Designing an antibody against a stress responsive A/B barrel domain protein

A glutamine on a helix, hydrogen-bonded to the antibody's backbone, is the landmark of this site on the stress responsive A/B barrel domain protein from Pseudomonadota. Every structure and outcome here is computed, and nothing rests on a binding measurement.

Target sequence: MMKHIVMFKRLAHVEHHAGREAELVAWMRRLDCEIPFIREWRVSANELDRPICWDYVLESSFDDRDAVERYLPHPKHVELIQALKTYFEWVACDYTVAN

Starting antibody Fv: VH: QVQLQESGPGLVKPSETLSLTCTVSGGSIDEIGYFWGWIRQPPGKGLEWIGSILIDDLILYNPSLKSRVTISVDTSKNQFSLKMNSMTAADTAVYYCARGGFEDSEDNPEYGYYYFDYWGQGTLVTVSS VL: QSALTQPPSVSGAPGQRVAISCTGSSANIEAGGDVHWYQQLPRTAPKLLIYGNSKRPSGVPDRFSGSQSGTSASLVITGLQPEDEADYFCQSFDYKQLAMVFGTGTKVTVL

Predicted complex (target, then binder):
């Protein structure tokens, strides 16, 4: 099983808007309904106000590396990322865990 | 309407690097729902896909060319570029830039498809000593 | 170096029907990529003619139609016109290689 973990941070140079942010997060939370080979998918907001903390975390899992590689170019993922980059920056980590 | 224009040298010496730029007008290179690609056509022959950029960190390359091709974007100039190292006579071709669209497959949503809806006029690149 | 296979040429008289086949594999036609078609008139850039197997962009006449079955796709031109004399290319996406793949091309000659 391959884990795909992403942390998102609001871009400092763009105007933040609660309605737009809520729409982007809701879109992100629905992606597993649109891409049927995603196994786990959870988006959580940061709850501790510390300078090192980012704003949201995605926790996801896939069967293997090949599934992650099919996910990355998937049209629904690409469209989402093209929208997210107007509001967020992110960092990612991909790693294998035993089932 | 979106328009694409290739620019760069028409003549390249063997073993040197080709550098081409595509300028996008009538639309933004950052527009959601599109991607950008390079395709070439040797004289009298078929189309060969070189590579496409879907997002900044996701660039797909033709596996047979991948070791010598780099595609990049300059959003401030509304441009994307192709670099191809180690040019040979076999690389003589018309080089096109193109805008692409993408959709998930209705019958099998595990998969998507990618097509090119607007093309530049092409630029002939000749590799000659 | 993978390419989708097309016949090198087909021909027809004005008003007739011609069909162009495009044959690939389970990784690029059957399982992964809907097929797209491009028309290339002499000395011009390719133009999108059909996408998603059968969808026509605005401005493409309904005498052009596409279909896909198994590892093959077909472009059909009915009511063949002299201006349809061009090269035609199919294209899909190969999910094993993560690569866009063009067909070998078909020259249509109007007799």
């Amino acid at each position: 099983m391959m884990k795909h973990i992403v942390m998102f941070k609001r871009l400092a140079h763009v105007e933040h808007h609660a309605g737009r942010e809520a729409e982007l997060v809701a879109w992100m939370r629905r992606l597993d309904c649109e891409i049927p080979f995603i196994r786990e998918w959870r988006v959580s907001a940061n709850e501790l106000d510390r300078p090192i903390c980012w704003d949201y975390v995605l926790e996801s899992s896939f069967d293997d590396r090949d599934a992650v590689e099919r996910y990355l170019p998937h049209p629904k993922h690409v469209e989402l990322i093209q929208a997210l980059k107007t509001y967020f920056e992110w960092v990612a980590c991909d790693y294998t865990v035993a089932n | 309407q979106v328009q694409l224009q290739e620019s760069g040298p028409g003549l390249v010496k063997p073993s040197e690097t080709l550098s081409l730029t595509c300028t996008v007008s009538g639309g933004s290179i950052d527009e959601i729902g599109y991607f950008w690609g390079w395709i070439r056509q040797p004289p009298g022959k078929g189309l060969e896909w070189i590579g496409s950029i879907l997002i900044d960190d996701l660039i797909l390359y033709n596996p047979s060319l991948k070791s010598r091709v780099t595609i990049s974007v300059d959003t401030s100039k509304n441009q994307f570029s192709l670099k191809m190292n180690s040019m040979t006579a076999a690389d003589t071709a018309v080089y096109y830039c193109a805008r692409g669209g993408f959709e998930d497959s209705e019958d099998n949503p595990e998969y998507g498809y990618y097509y090119f809806d607007y093309w530049g006029q092409g630029t002939l690149v000749t590799v000659s000593s | 170096q993978s390419a989708l296979t097309q016949p090198p040429s087909v021909s027809g008289a004005p008003g007739q029907r011609v069909a162009i086949s495009c044959t690939g594999s389970s990784a690029n036609i059957e399982a992964g990529g809907d097929v797209h078609w491009y028309q290339q008139l002499p000395r011009t850039a390719p133009k999108l003619l059909i996408y998603g197997n059968s969808k026509r962009p605005s401005g493409v006449p309904d005498r052009f139609s596409g279909s896909q079955s198994g590892t093959s796709a077909s472009l059909v031109i009915t009511g063949l016109q002299p201006e349809d004399e061009a090269d035609y290319f199919c294209q899909s996406f190969d999910y094993k290689q993560l690569a866009m793949v063009f067909g070998t091309g078909t020259k249509v000659t109007v007799l």

Antibody residues carry H: for the heavy chain or L: for the light, and unprefixed residues belong to the target. Numbering runs sequentially along each chain.

The glutamine is Gln82, and its backbone partners are H:Gly33, H:Tyr34 and H:Leu54. Nearby, Leu72, Pro73, Pro75, Val78 and Ile81 offer nonpolar surface, while Lys76 and Lys85 offer positive charge. Each trial alters the current lead, the best design so far, beginning with the starting antibody.

Trial 1. What does H:Ile55Leu + H:Leu58Val do in CDR-H2? Prediction: The variant greatly underperforms the starting design in silico. Originally H:Ile55 rests against Ile81 and H:Leu58 against Leu72. Both replacements stay nonpolar, one shifting a branch and the other shortening the side chain, yet no reliable binding arrangement emerges, so contacts cannot explain the loss.

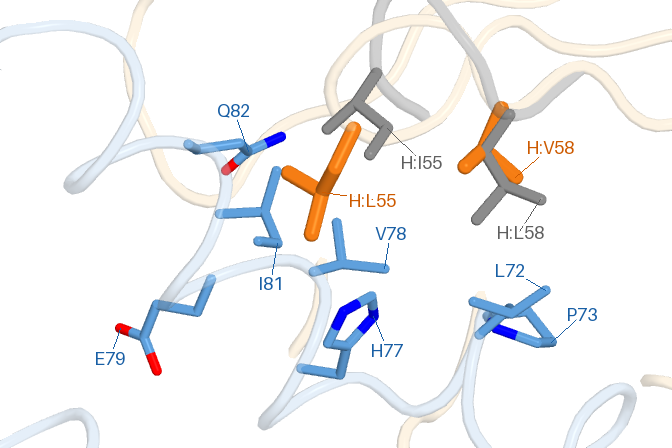
H:Ile55Leu + H:Leu58Val is overlaid on the earlier pose, with old side chains gray, new ones orange and target residues, including Leu72 and Ile81, blue. Dashes in these pictures mark polar contacts in a single prediction; the text counts only contacts that most of the models share.

Trial 2. How does H:Ile32Pro + H:Tyr34Gln fare in CDR-H1? Prediction: It is expected to bind far more weakly. H:Ile32 lies against Gln82 and Ala83, whereas proline only grazes Gln82. The backbone hydrogen bond from H:34 to Gln82 survives. Lost packing or proline's constraint on the loop may be responsible, though neither replacement is tested alone.

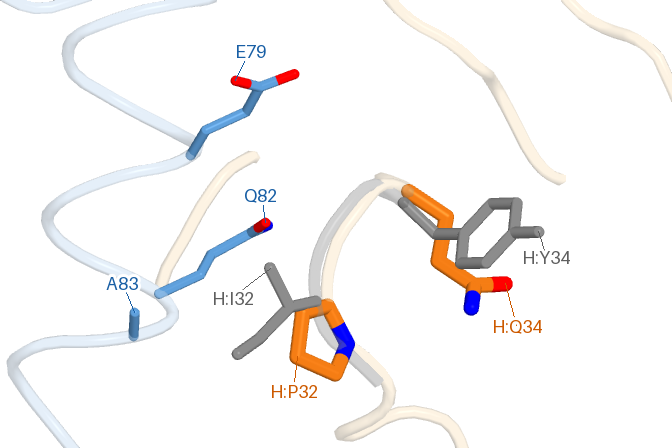
H:Ile32Pro + H:Tyr34Gln is shown beside Glu79, Gln82 and Ala83.

Trial 3. What follows from H:Asp104Trp + L:Leu98Ala, in CDR-H3 and CDR-L3? Prediction: Modelled binding is much weaker. The aspartate forms a salt bridge with Lys76, and the leucine leans on Glu69. Bulky, neutral tryptophan cannot pair charges and alanine has little reach, but the variant's placement is too uncertain to assign new contacts.

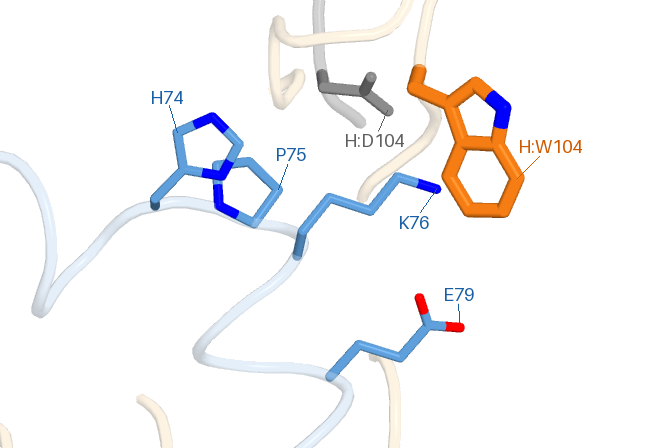
H:Asp104Trp is overlaid on the earlier pose near Pro75 and Lys76.

Trial 4. How does H:Ile55Met + H:Tyr113Trp compare with the current lead? Prediction: It underperforms by a wide margin in silico. Flexible methionine replaces the branched side chain against Ile81, and a larger ring replaces a CDR-H3 tyrosine that just brushes Pro75. No dependable complex results, leaving the cause open.

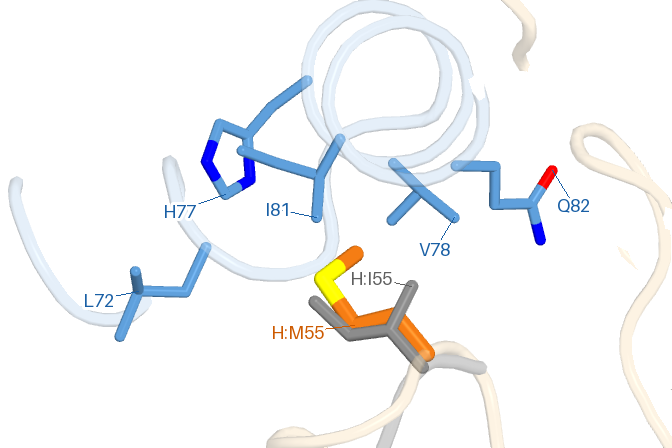
H:Ile55Met is superimposed on the earlier pose beside Val78 and Ile81.

Trial 5. What is the effect of H:Tyr34Lys + H:Asp104Glu? Prediction: The variant is predicted to bind far more weakly. In the current lead, the H:Tyr34 backbone bonds to Gln82 and H:Asp104 pairs with Lys76; the variant cannot be placed with confidence. Glutamate keeps the negative charge, so trading a ring for lysine is the more drastic change and perhaps the costlier.

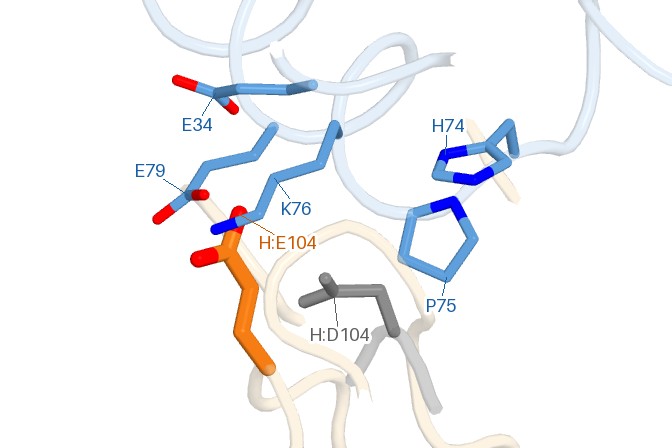
H:Asp104Glu is laid onto the earlier pose near His74 and Lys76.

Trial 6. What happens with H:Ile55Leu + H:Glu103Lys? Prediction: It is predicted to bind more tightly and becomes the current lead. H:Leu55 keeps the Ile81 contact and adds Val78, plausibly fitting this nonpolar helix face well. H:103, in CDR-H3, skims Pro75 before and after its charge reverses. Both replacements carry forward, and their contributions cannot be separated.

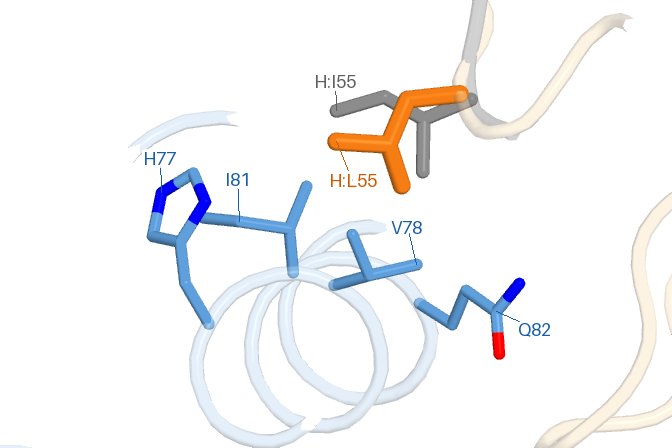
H:Ile55Leu is shown with His77, Val78, Ile81 and Gln82.

Trial 7. How does H:Phe102Pro + H:Lys103Leu fare in CDR-H3? Prediction: It heavily underperforms in silico. The phenylalanine spreads across Pro75, Val78, Glu79 and Gln82, while the lysine hardly meets Pro75. The variant has no trustworthy placement. Proline probably cannot cover the same surface as an aromatic ring, and it may also bend the loop.

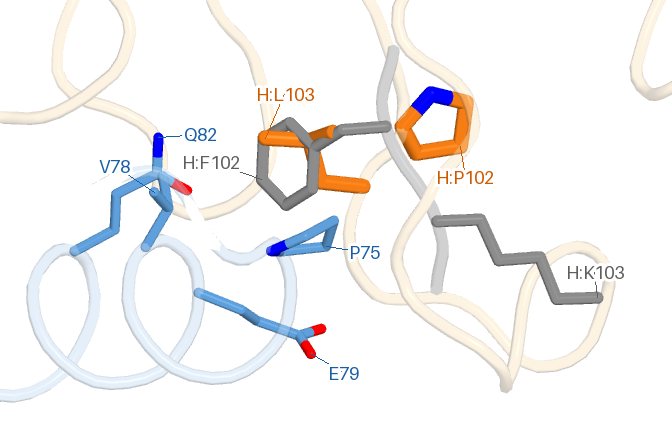
H:Phe102Pro + H:Lys103Leu is overlaid on the earlier pose by Pro75, Val78 and Glu79.

Trial 8. What does H:Leu55Ile + H:Asp104Glu do? Prediction: It performs about the same in silico, and the current lead stays. Isoleucine keeps Ile81 but exchanges Val78 for Lys85 and Trp90. Glutamate still lies against Lys76 without the salt bridge. That bridge may be dispensable, or the replacements may offset each other.

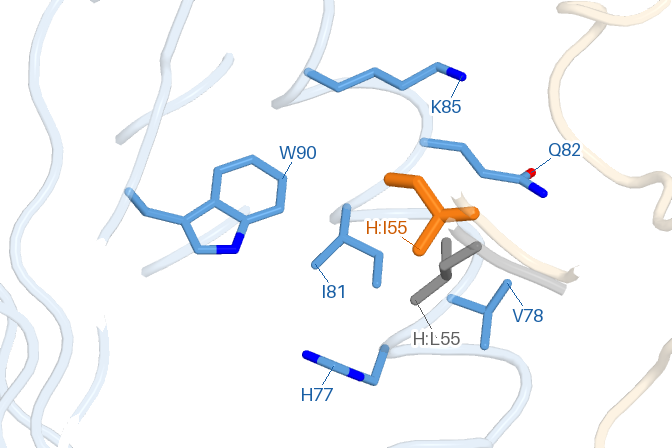
H:Leu55Ile appears among Val78, Ile81, Lys85 and Trp90.

Trial 9. What comes of H:Phe102Thr + H:Lys103Ile? Prediction: Computed binding is far weaker. Threonine removes the ring lying over Pro75, Val78, Glu79 and Gln82, and isoleucine replaces a lysine at the fringe of Pro75. New contacts cannot be read reliably, but losing the ring is again a plausible cause, with the lost charge as an alternative.

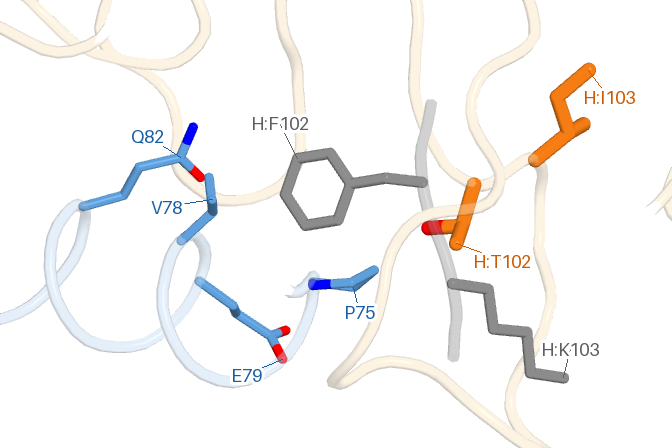
H:Phe102Thr + H:Lys103Ile is superimposed on the earlier pose near Pro75, Val78 and Gln82.

Trial 10. How does H:Phe102Leu + H:Glu110Pro, both in CDR-H3, compare? Prediction: It is expected to bind much more weakly. Leucine holds Pro75 and Val78 but misses Glu79 and Gln82. Proline keeps Pro36, gives up Phe37 and makes a backbone hydrogen bond to His74, which H:Pro109 loses. Elsewhere, the H:Asp30 salt bridge to Lys85 and the H:Leu58 contact with Leu72 disappear. New packing by H:Leu60 and H:Tyr111 apparently cannot compensate.

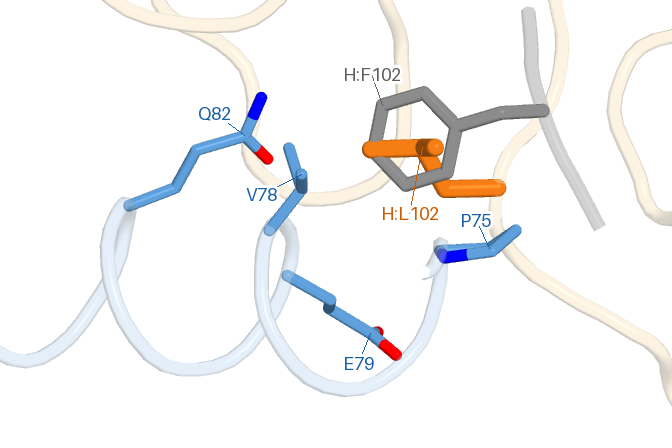
H:Phe102Leu is shown with Pro75, Val78, Glu79 and Gln82.

Trial 11. What happens when H:Ile32Ser + H:Tyr113Ala shrinks both side chains? Prediction: The variant greatly underperforms in silico. Serine scarcely reaches Gln82 and Ala83, where isoleucine sits snugly, and H:113 remains marginal at Pro75. H:Leu54 also loses its Val78 contact and its backbone bond to Gln82, suggesting that the disturbance spreads between loops.

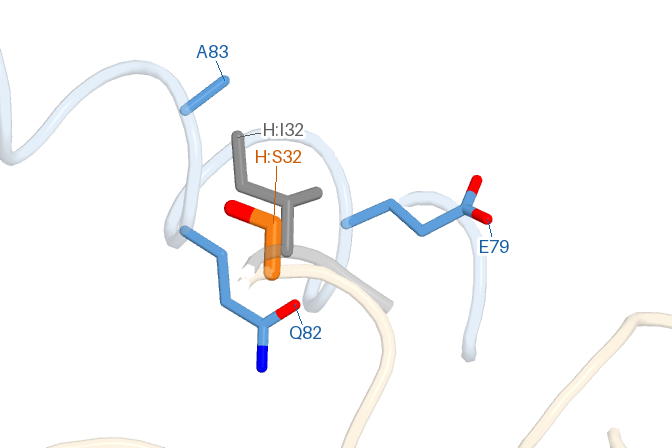
H:Ile32Ser appears beside Glu79, Gln82 and Ala83.

Trial 12. What is the effect of H:Leu58Val + H:Asp104Thr? Prediction: It outperforms the current lead in silico, and both replacements carry forward. Valine preserves packing against Leu72 and Pro73. Threonine gives up the Lys76 salt bridge and only brushes His74, Pro75 and Lys76. H:Pro109 gains contact with Pro36, while H:Leu54 loses its bond to Gln82 and H:Asp56 its bridge to Lys85. These contacts do not readily explain the gain. The design now contains both replacements from trial 1, so their effect seems to depend on the surrounding sequence.

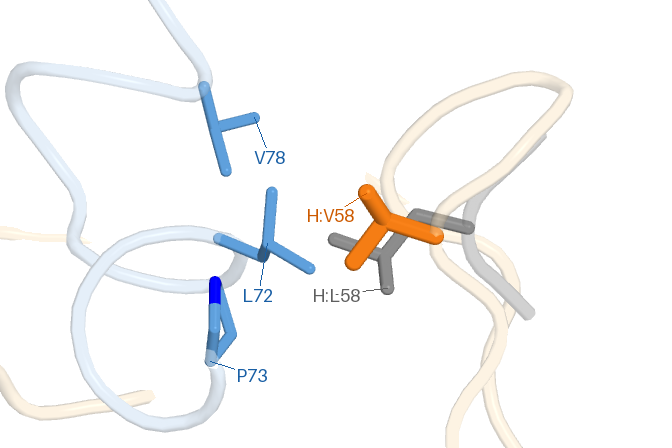
H:Leu58Val is shown with Leu72, Pro73 and Val78.

Trial 13. How does H:Tyr111Gln + H:Tyr114Asn fare in CDR-H3? Prediction: It is predicted to bind far more weakly. H:Tyr114 covers Pro75 and hydrogen-bonds to the Pro73 backbone, while H:Tyr111 grazes His74. Neither amide keeps a stable contact, and H:Phe102 loses Glu79, although H:Leu60 gains Pro73. Asparagine is probably too short to stand in for tyrosine's ring and hydroxyl.

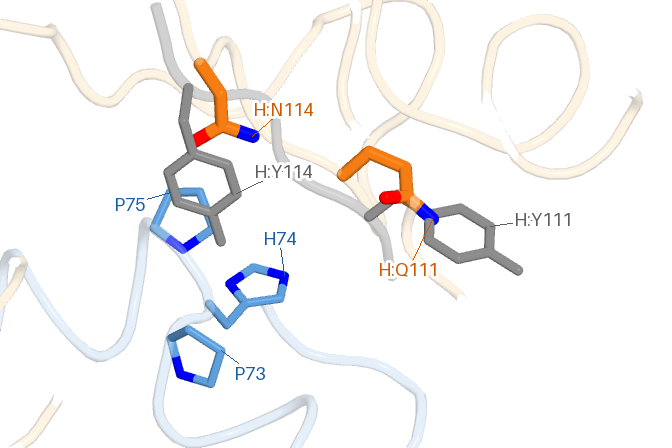
H:Tyr111Gln + H:Tyr114Asn appears with Pro73, His74 and Pro75.

Trial 14. What does H:Gly33Tyr + H:Gly112Met do in CDR-H1 and CDR-H3? Prediction: It underperforms sharply in silico. Tyrosine retains the backbone bond to Gln82 and adds Glu79. Methionine settles against His74 and Pro75, where glycine only skims Pro75, and H:Leu60 reaches Pro73. The added contacts do not explain the decline; these loops may need glycine's small size or backbone freedom.

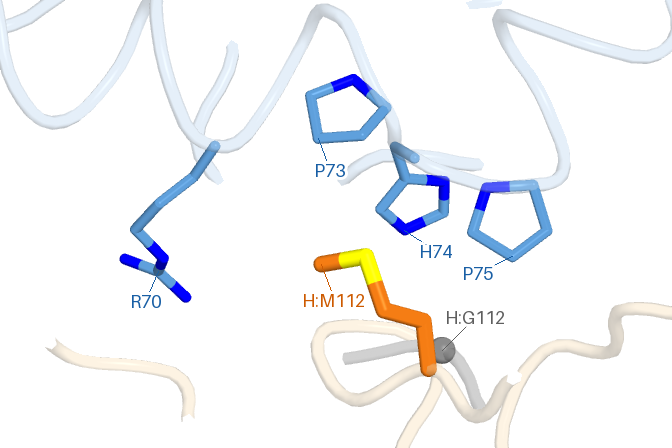
H:Gly112Met is shown near Arg70, Pro73, His74 and Pro75.

Trial 15. What follows from H:Asp57Lys + H:Val58Ile in CDR-H2? Prediction: The variant is modelled to bind much more weakly. Lysine loses aspartate's faint contact with Trp90, and isoleucine keeps Leu72 but lets go of Pro73. A poorer nonpolar fit or the charge reversal could be responsible, though the contact changes look small for such a drop.

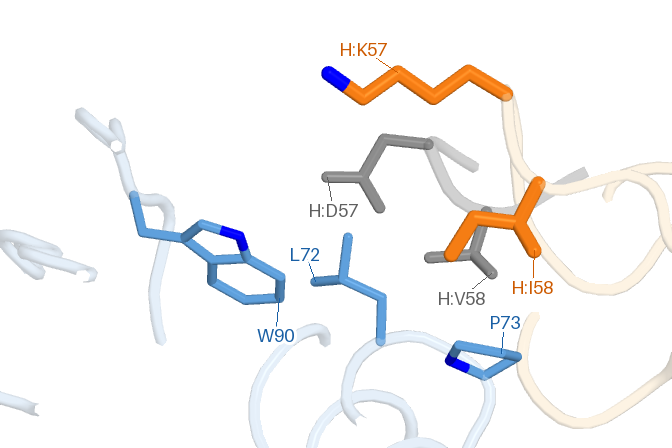
H:Asp57Lys + H:Val58Ile appears with Leu72, Pro73 and Trp90.

Trial 16. How does H:Leu55Ile + H:Pro109Gly compare? Prediction: It greatly underperforms in silico. Isoleucine keeps Val78 and Ile81 and adds Gln82, but glycine loses proline's Pro36 packing and backbone bond to His74. Lys85 switches its salt bridge from H:Asp30 to H:Asp56, and H:Leu60 meets Pro73. Since trial 8 tolerates this isoleucine, a loosened CDR-H3 is the likelier cause.

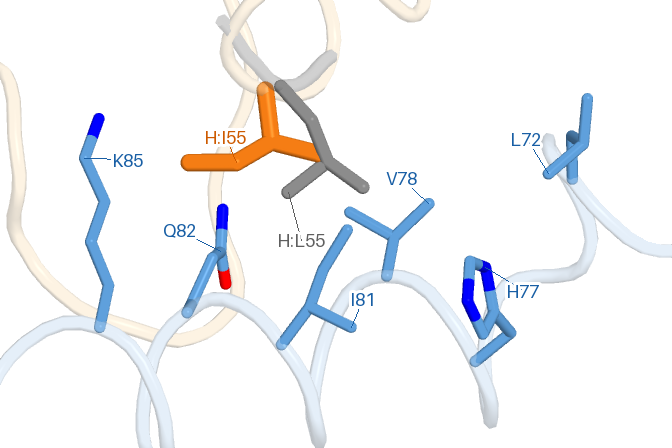
H:Leu55Ile is shown among Val78, Ile81, Gln82 and Lys85.

Trial 17. What happens with H:Glu110Tyr + H:Tyr114Met? Prediction: Far weaker binding is expected. H:Tyr110 keeps Phe37, loses Pro36 and gains a backbone bond to His74. Methionine retains neither the Pro73 hydrogen bond nor the Pro75 packing. H:Tyr111 newly engages Arg70 and H:Leu60 touches Pro73, but as in trial 13, losing H:Tyr114 may outweigh the additions.

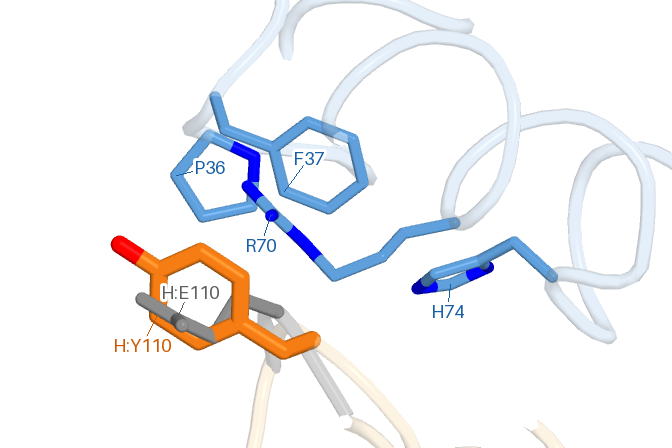
H:Glu110Tyr appears beside Pro36, Phe37, Arg70 and His74.

Trial 18. What comes of H:Thr104Pro + H:Gly112Ser? Prediction: It underperforms by a large margin in silico. Glancing contacts become closer ones, with proline against Lys76 and serine against Pro75, and H:Leu60 adds Pro73. These gains leave the result unexplained, although both replacements restrict the backbone and might strain CDR-H3.

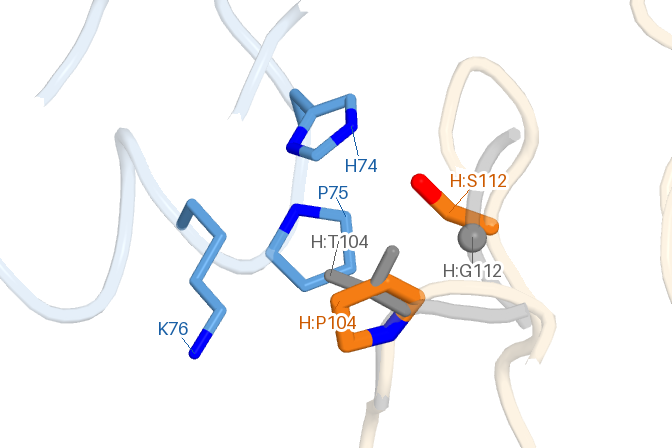
H:Thr104Pro + H:Gly112Ser is shown with His74, Pro75 and Lys76.

The best design overall comes from trial 12 and carries H:Ile55Leu + H:Leu58Val + H:Glu103Lys + H:Asp104Thr. It far outperforms the starting antibody in silico, and its interface is predicted with confidence.

Final sequence: VH: QVQLQESGPGLVKPSETLSLTCTVSGGSIDEIGYFWGWIRQPPGKGLEWIGSILLDDVILYNPSLKSRVTISVDTSKNQFSLKMNSMTAADTAVYYCARGGFKTSEDNPEYGYYYFDYWGQGTLVTVSS VL: QSALTQPPSVSGAPGQRVAISCTGSSANIEAGGDVHWYQQLPRTAPKLLIYGNSKRPSGVPDRFSGSQSGTSASLVITGLQPEDEADYFCQSFDYKQLAMVFGTGTKVTVL

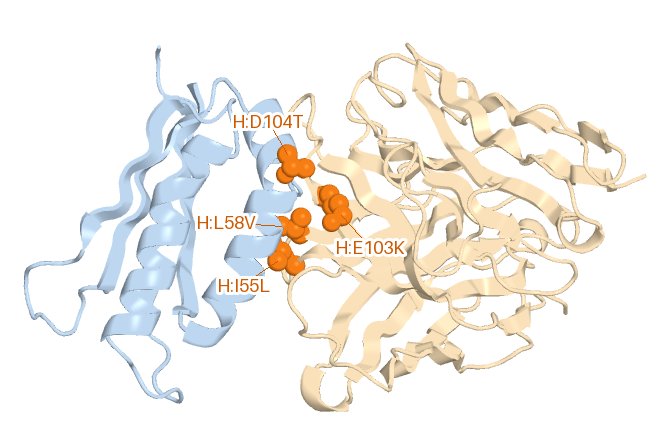
The whole final complex shows the target in pale blue and the antibody in pale orange, with side chains that differ from the start as orange spheres.

Against this target, the predictions favor aromatic side chains around Pro75: H:Phe102 extending over Val78 and Glu79, and H:Tyr114 bonding to the Pro73 backbone. They favor aliphatic H:Leu54, H:Leu55 and H:Val58 along Leu72, Pro73, Val78 and Ile81. At Gln82, the preferred design packs H:Ile32 and offers the backbones of H:Gly33 and H:Tyr34. H:Pro109 and H:Glu110 cover Pro36, Phe37 and His74, and L:Leu98 rests against Glu69 and Arg70. Acidic H:Asp30 pairs with Lys85, whereas a salt bridge to Lys76 appears optional.

Because the replacements come in pairs, each positional preference is an inference. With that caution, the predictions argue against removing the rings at H:102 and H:114, shrinking H:Ile32, loosening H:Pro109, or filling H:Gly33 and H:Gly112 simply to add contact.